Nanobody variants against a Saccharopolyspora DUF6292 protein

Target, a DUF6292 domain-containing protein from Saccharopolyspora: MDPTSRAADGLVNYINSVTDHLGSDVYEVDIDVEDVLATAIILVRPRVPTLVELPLLLTWDEVNGWALRVEIGDGDTTVLGYLGEDILPDAGLVEGFLAAAASGDHPGTVFPPGFRQPERNDDLEVRLAQLV

Starting nanobody, numbered sequentially along the chain: EVQLLESGGGEVQPGGSLRLSCAASGSSGRILFMSWYRQAPGKQREWVSTINGGDVIEYAESVKGRFTISRDNAKNTLYLQMSSLRAEDTAVYYCARLDLLNRGLLNFRLYWGQGTLVTVKP

The two are predicted to dock like this:
């Protein structure tokens, strides 16, 4: 993704709107539009006592959209699931995805959706540019 | 690989102070955050404090105003300064560190220390 484009600005706006919606559950937001593939990493605070054991990571990438990840021993991360459906879902859907996982459910799908090929023209960049 | 070695635990009187250290050795990717957790006997592990790569700091409500997290990047060391210690602070304290190994693959690695025991005498 071109880091100086309207689409890159739109991605920053979109990710920030989602993290603002999630509110105090977010430790940190790290958005990268400089690399070949744009990515966002969101560090999620532990919620109520049933979820204090391991940190949750909420990620977005331009190929697979939203994913939720957890560490399961040995130090490596495992994808709990991909949200699927849309690469730019409403923030409420992302919140529901996180909340289901936090309650012990397995939301979404373990199969990567594969919404787009890297650097190919499609409607993602057009959609993102409209969010500036 | 990264190895985390905690130190500074021990016995202390109520109202006392301790400074925990977590020295990292080895190499890995970019550090996303470093945290302290604790586990009292018979209880679940509980989050204490986190500092991220941009030095943004968060504390659990139970330790705000009493504990201070910091780091020394030159020494590759995380600290937890504990003051006004109470009996309920008695626990094994663990440091943890999340690294980003490869951004394009979204590969992460979480490292844990072995723990250091803090005992606040009744």
């Amino acid at each position: 993704m071109d880091p100086t484009s309207r689409a890159a600005d739109g991605l920053v706006n979109y990710i920030n709107s989602v993290t603002d919606h999630l509110g105090s559950d977010v430790y940190e937001v790290d958005i990268d539009v400089e690399d070949v593939l744009a990515t966002a990493i969101i560090l999620v605070r532990p919620r109520v006592p049933t979820l204090v054991e391991l940190p949750l990571l909420l990620t977005w990438d331009e190929v697979n959209g939203w994913a939720l990840r957890v560490e399961i021993g040995d130090g490596d991360t495992t994808v709990l699931g991909y949200l699927g459906e849309d690469i730019l879902p409403d923030a409420g859907l992302v919140e529901g995805f996180l909340a289901a996982a936090a309650s012990g459910d397995h939301p979404g799908t373990v199969f990567p959706p594969g919404f787009r090929q890297p650097e190919r023209n499609d409607d993602l960049e057009v959609r993102l540019a409209q969010l500036v | 690989e990264v190895q985390l070695l905690e130190s500074g635990g021990g016995e202390v009187q109520p109202g006392g102070s301790l400074r925990l250290s977590c020295a990292a050795s080895g190499s890995s990717g970019r550090i996303l955050f470093m945290s302290w957790y604790r586990q009292a006997p018979g209880k679940q592990r509980e989050w204490v404090s986190t500092i991220n790569g941009g030095d943004v700091i968060e504390y659990a409500e139970s330790v705000k105003g009493r504990f201070t997290i910091s780091r020394d990047n030159a020494k590759n060391t995380l600290y937890l300064q504990m003051s006004s210690l109470r009996a309920e602070d008695t626990a094994v304290y663990y440091c943890a560190r999340l690294d980003l190994l490869n951004r394009g693959l979204l590969n992460f690695r979480l490292y844990w220390g072995q723990g250091t025991l803090v005992t606040v005498k009744p």

All structures and binding effects described here were predicted by computation, and none was measured.

1. The starting nanobody served as the reference for L100W, which enlarged a CDR3 leucine lying against target Ile41. The model predicted severely impaired binding. The candidate could not be placed on the target with confidence, so its contacts were unknown. The indole was probably too bulky for a space that accommodated leucine.

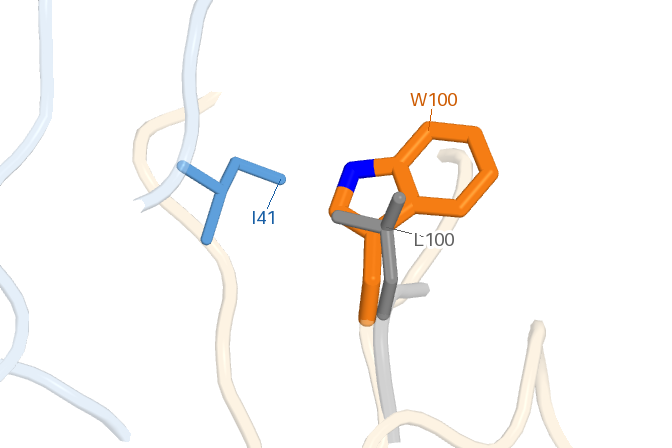
L100W near target Ile41, overlaid on the earlier pose, with the old side chain gray, the new one orange and the target blue. The close-ups each come from a single predicted structure, whose polar contacts are dashed; only those that persist from model to model count as bonds in the text.

2. G104D put a carboxylate on a CDR3 glycine that had no steady contact with the target. Predicted binding worsened. The aspartate found no steady partner either, so contacts did not explain the loss. Reduced backbone freedom or the nearby negative charge of target Asp35 may have contributed.

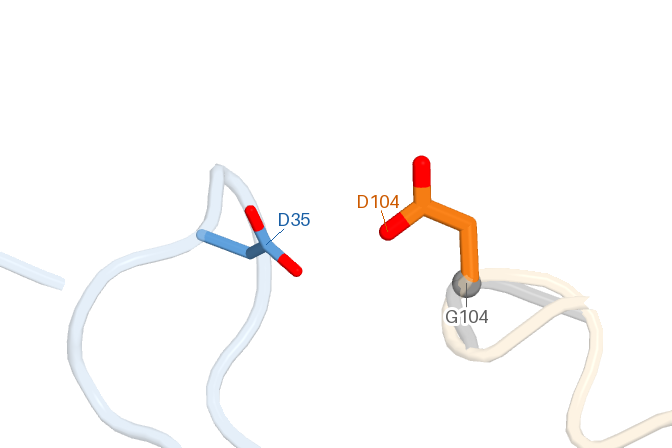
G104D shown with target Asp35.

3. L110D replaced a CDR3 leucine that rested on target Pro55 and Glu71 and shared a backbone hydrogen bond with Gly75. Judged against the reference, the edit conferred greatly diminished binding in the model. No reliable complex emerged. A carboxylate here would probably be repelled by target Glu71.

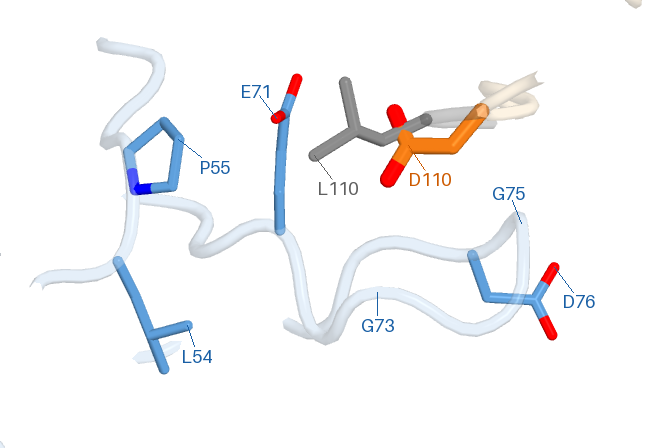
L110D among target Pro55, Glu71, Gly75 and Asp76.

4. R103N shortened a CDR3 arginine that formed a salt bridge with target Asp30, hydrogen-bonded to Thr39 and the Asp30 backbone, and lay along Asp32 and Ile41. Once the edit was made, the modelled interaction was badly undermined. The candidate's placement was uncertain. Asparagine presumably lacked the reach and charge to maintain this network.

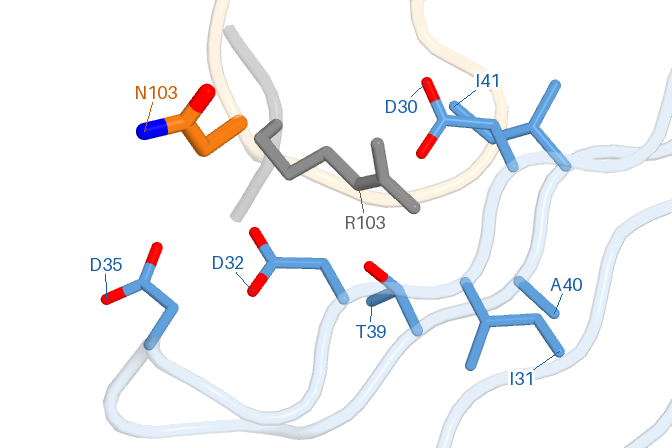
R103N overlaid on the earlier pose, beside target Asp30, Asp32, Thr39 and Ile41.

5. R103Q exchanged the same arginine, the partner of target Asp30 and Thr39, for a longer amide. With glutamine installed, the nanobody was expected to prove a far inferior binder. Again no dependable pose resulted. One more methylene was evidently insufficient, suggesting that the site favored the guanidinium's charge and multiple hydrogen-bond donors.

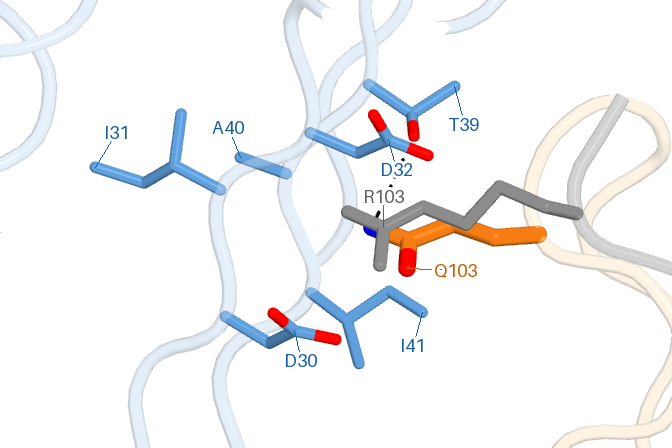
R103Q with target Asp30, Asp32, Thr39 and Ile41.

6. F33T+R103N+F108V combined removal of that arginine with two aromatic replacements. Phe33 in CDR1 had touched target Leu43 and Pro55, while Phe108 in CDR3 had nestled among target Ile41, Leu57, Thr59, Arg69 and Thr77. With these edits present, the binder's hold was predicted to loosen sharply. No trustworthy complex was obtained. R103N alone had been very damaging, so the cost of losing either ring could not be separated.

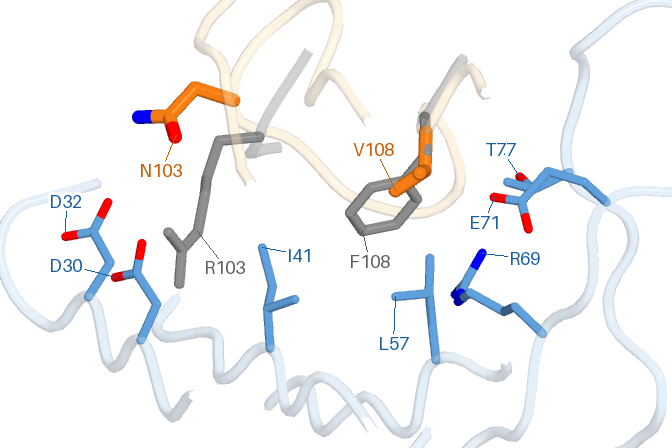
F108V and R103N overlaid on the earlier pose, near target Asp30, Ile41, Leu57 and Arg69.

7. F33R+E58D+G104D altered the ring that touched target Leu43 and Pro55, a CDR2 glutamate paired with target Arg45, and the glycine without a steady contact. The model indicated improved binding, and this candidate became the reference. Arg33 hydrogen-bonded to the backbone of target Val44, and Asp58 kept the Arg45 salt bridge while also touching target Tyr27. Asp104 sat near the like charge of target Asp35. Since G104D alone had been unfavorable, the gain probably came from one or both of the other edits.

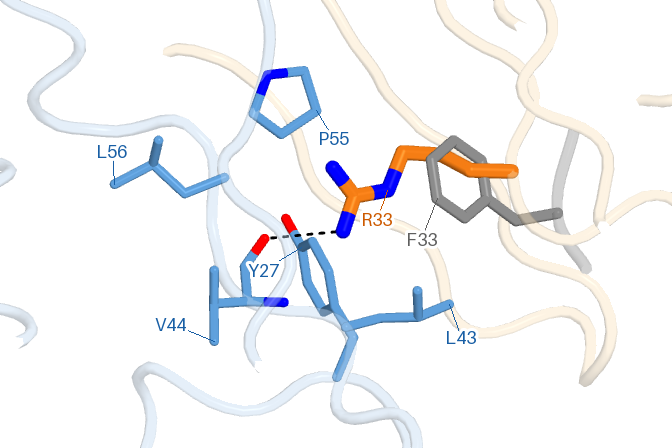
F33R with target Tyr27, Leu43, Val44 and Pro55.

8. R103N was applied to the new reference, in which Arg103 still engaged target Asp30, Thr39 and Ile41. Computed binding worsened greatly. The nanobody had no well-defined position on the target, suggesting that the gains elsewhere could not replace the arginine's network.

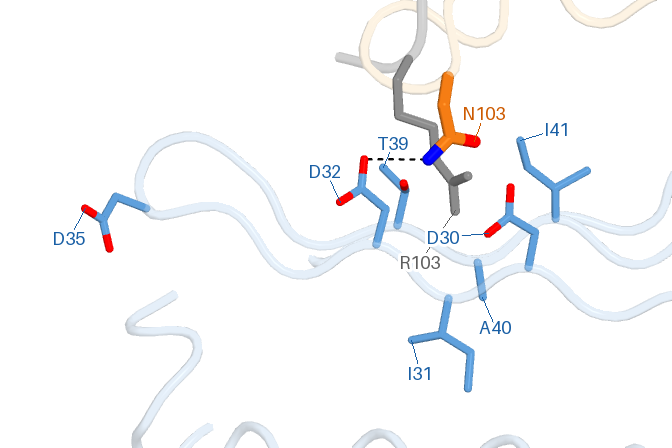
R103N beside target Asp30, Thr39 and Ile41.

9. R109I substituted a branched hydrocarbon for a CDR3 arginine that lay against target Gly75. Compared with the reference, it conferred much weaker predicted binding. The pose was unresolved. Although Arg109 made no salt bridge in this reference, target Asp74 and Asp76 flanked its contact, and its charge probably complemented that acidic loop.

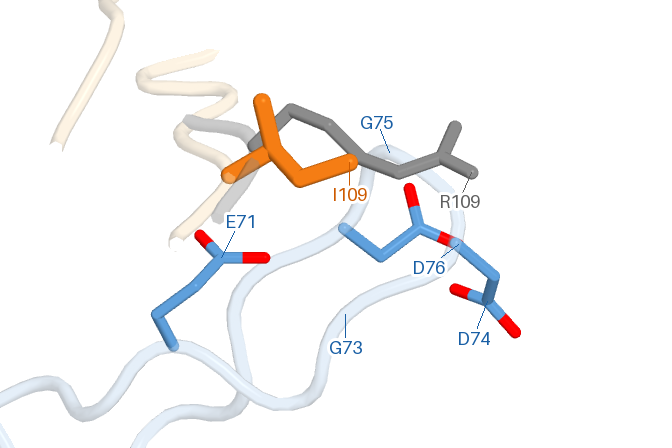
R109I beside target Asp74, Gly75 and Asp76.

10. L110S placed a small hydroxyl side chain where leucine now touched only target Glu71. Once it was made, the predicted interaction was strengthened, and the candidate became the reference. Ser110 hydrogen-bonded to Glu71 and made a backbone hydrogen bond with target Gly75. Nearby, binder Arg109 gained a salt bridge to target Asp76, and framework Trp112 met target Gly73 and bonded through its backbone to Asp74. A small, neutral donor apparently suited Glu71 and let the neighboring residues settle against the loop.

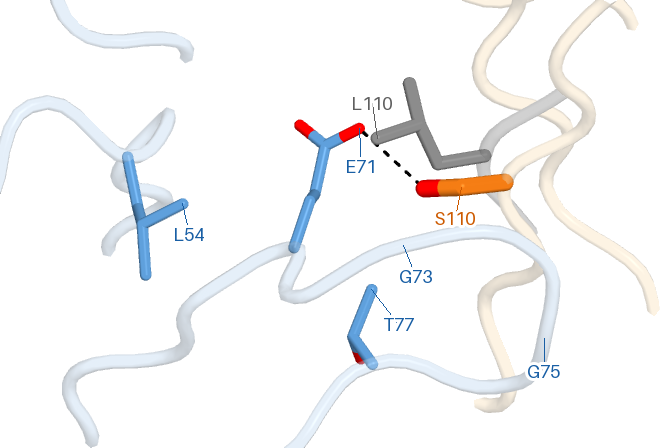
L110S with target Glu71, Gly73 and Gly75.

11. L32N+R33Y+R109S changed a CDR1 leucine that grazed target Ile41 and Leu43, together with two arginines. In this reference Arg33 paired with target Glu71, and Arg109 with target Asp74 and Asp76. With the edits installed, the nanobody was predicted to be a much poorer binder. It could not be positioned reliably. Losing positive charges that faced an acidic surface was a plausible cause, although no single edit could be blamed.

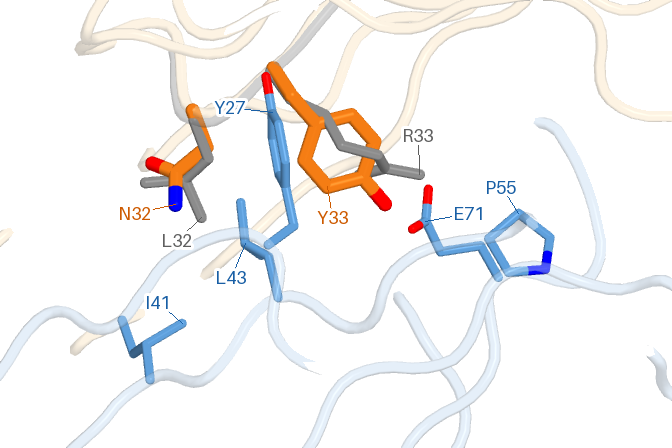
R33Y and L32N overlaid on the earlier pose, near target Ile41, Leu43 and Glu71.

12. I57T introduced a smaller, more polar side chain at a CDR2 position with no steady target contact. With threonine present, the binder's hold was expected to tighten, and this candidate became the reference. Thr57 only brushed target Tyr27. Elsewhere, binder Leu106 gained contact with target Thr59, while Arg109 lost its salt bridge to target Asp74. These mixed changes did not clearly explain the improvement.

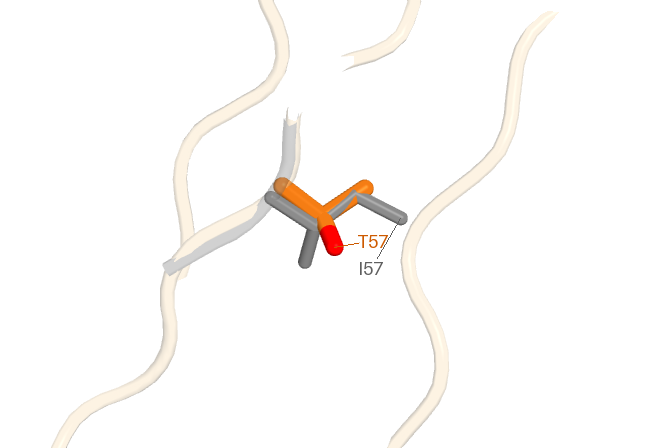
I57T, with no target residue close enough to be drawn.

13. L98V shortened a CDR3 leucine that leaned on target Glu71. The model returned greatly impaired binding. Valine kept that contact, but others rearranged. Binder Arg33 lost target Leu43, and binder Thr50 and Asn52 lost contacts with target Tyr27. New contacts formed from binder Arg33, Gln44 and Asp58 to target Leu56, Leu51 and Tyr27, respectively. Leucine may have supported the alignment of the wider interface in a way its direct contact understated.

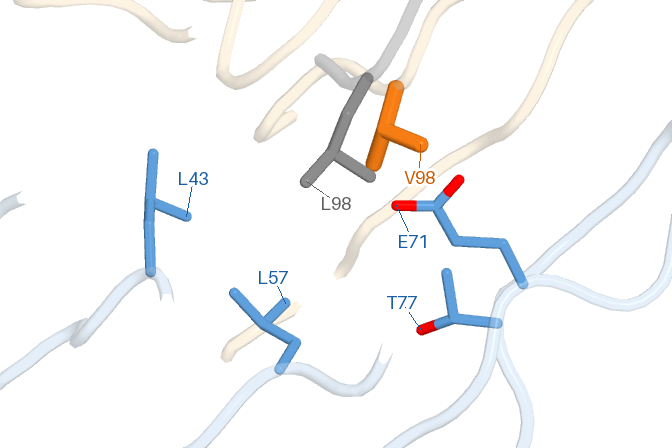
L98V among target Leu43, Leu57, Glu71 and Thr77.

14. S110L restored leucine in place of the serine hydrogen-bonded to target Glu71 and Gly75. Modelled binding worsened. Leucine retained the backbone bond to Gly75 and rested on target Pro55 and Glu71, but its side chain could not donate a hydrogen bond. Binder Leu98 gained contact with target Leu57, while Leu106 lost target Thr59. As in candidate 10, the hydroxyl seemed more valuable than added nonpolar surface.

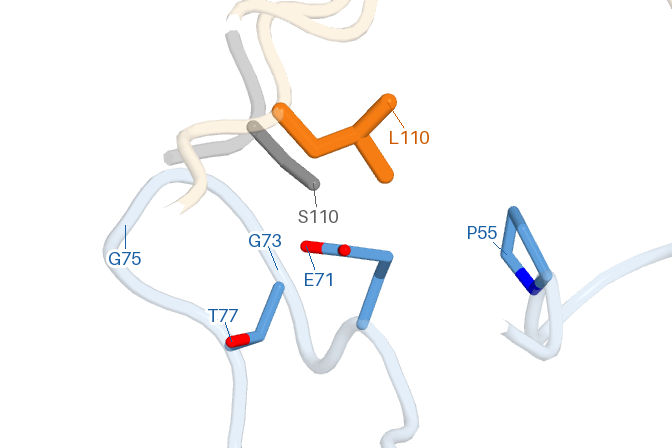
S110L with target Pro55, Glu71 and Gly75.

15. D104V removed a carboxylate that lay close to target Asp35 and hydrogen-bonded to the Leu37 backbone. Judged against the reference, it conferred essentially no change in predicted binding and was not retained. Valine lay against both target residues. Relief of repulsion and new packing may have offset the lost hydrogen bond.

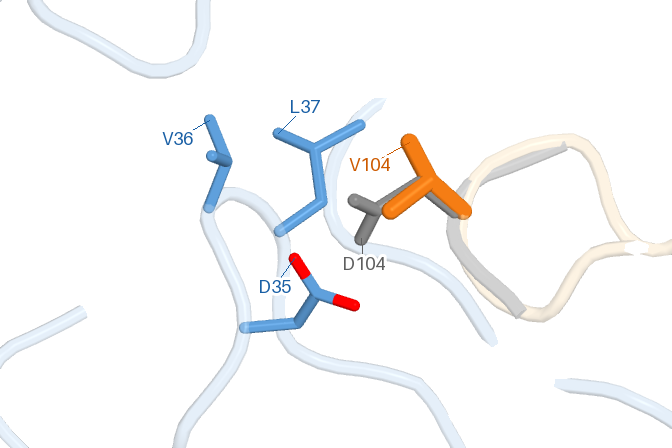
D104V beside target Asp35, Val36 and Leu37.

16. R33G removed the CDR1 side chain that lay on target Leu43 and formed a salt bridge with Glu71. Once it was gone, the computed interaction was severely undermined. Glycine made no steady contact, binder Thr50 and Asn52 lost contacts with target Tyr27, and framework Trp47 traded target Pro46 for Arg45. Arginine probably supplied both a complementary charge and bulk that steadied the neighboring interface.

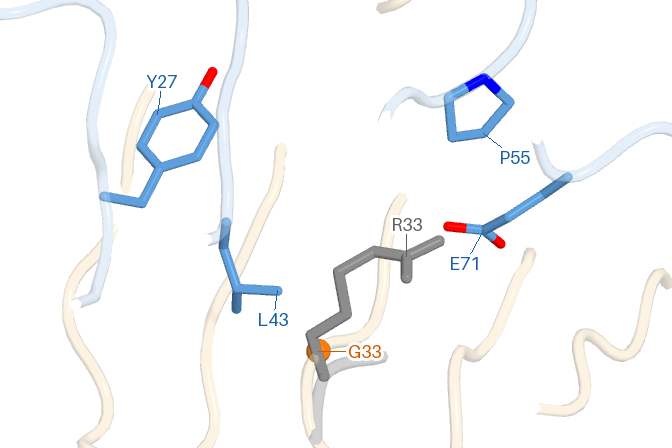
R33G with target Tyr27, Leu43, Pro55 and Glu71.

17. R109I was tested again, now with the arginine touching target Gly75 and paired with Asp76. With isoleucine installed, the nanobody was expected to be a far inferior binder. Ile109 still touched Gly75, but the salt bridge vanished and the pose shifted. Binder Trp47, Asp104 and Leu106 lost their respective contacts with target Pro46, Leu37 and Thr59. As in candidate 9, a nonpolar side chain appeared to be a poor substitute for positive charge beside this loop.

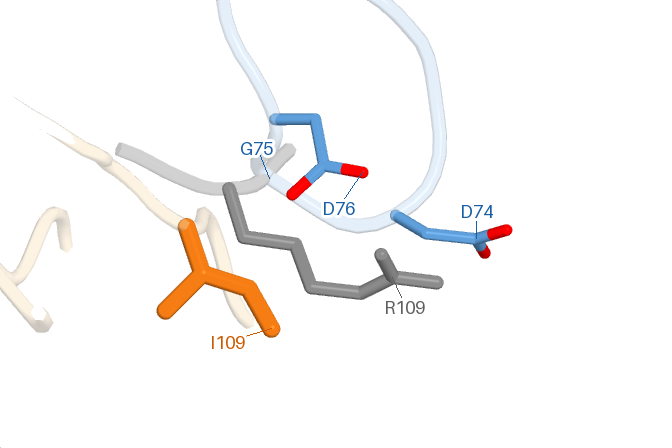
R109I with target Asp74, Gly75 and Asp76.

18. D104Y put a large aromatic group in place of the aspartate that neighbored target Asp35 and bonded to the Leu37 backbone. With tyrosine present, the binder's grip was predicted to hold about steady, and the reference was kept. Tyr104 hydrogen-bonded to target Glu34 and lay against Glu34 and Val36, while binder Leu106 lost target Thr59. One set of contacts apparently replaced another of similar worth.

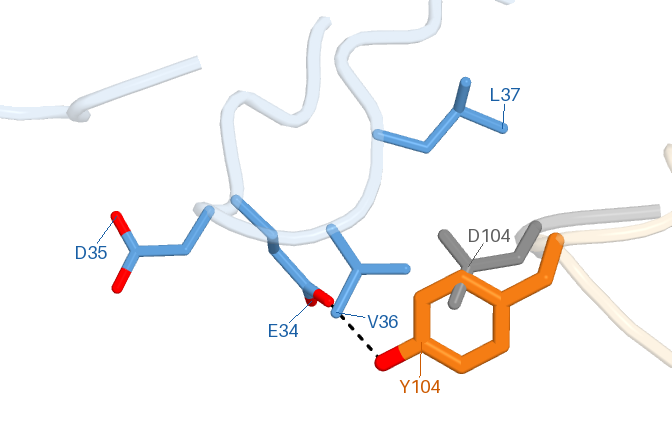
D104Y beside target Glu34, Asp35, Val36 and Leu37.

The best design overall was candidate 12, which carried F33R+I57T+E58D+G104D+L110S. It was predicted to bind far better than the starting nanobody, and its interface was modelled with confidence.

Its sequence: EVQLLESGGGEVQPGGSLRLSCAASGSSGRILRMSWYRQAPGKQREWVSTINGGDVTDYAESVKGRFTISRDNAKNTLYLQMSSLRAEDTAVYYCARLDLLNRDLLNFRSYWGQGTLVTVKP

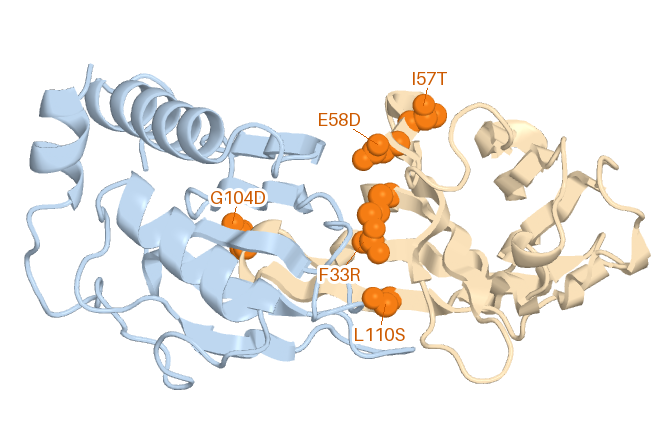
The final complex, with the target pale blue, the binder pale orange and the side chains that differ from the start as orange spheres.

The predictions favored a binder that met this target's acidic surface with well-placed arginines: Arg103 at target Asp30 and Thr39, Arg109 at the loop bearing Asp76, and Arg33 at Leu43 and Glu71. Every replacement of one of these alone carried a large predicted cost. At binder position 110, the small hydrogen-bond donor serine was preferred to leucine beside target Glu71.

Nonpolar positions appeared sensitive to fit, with leucine strongly favored over valine at binder position 98 and over tryptophan at 100. Binder Leu106 and Phe108 covered the target's strands around Thr59 and Arg69, while Arg30 and Asp58 paired with target Asp30 and Arg45, respectively, although none of these four was tested alone. Threonine was favored at binder position 57 for unclear reasons, and position 104 accepted aspartate, valine or tyrosine about equally. The changes to avoid, according to the predictions, were removing arginine from 33, 103 or 109, placing an acid at 110, shortening Leu98 and crowding position 100.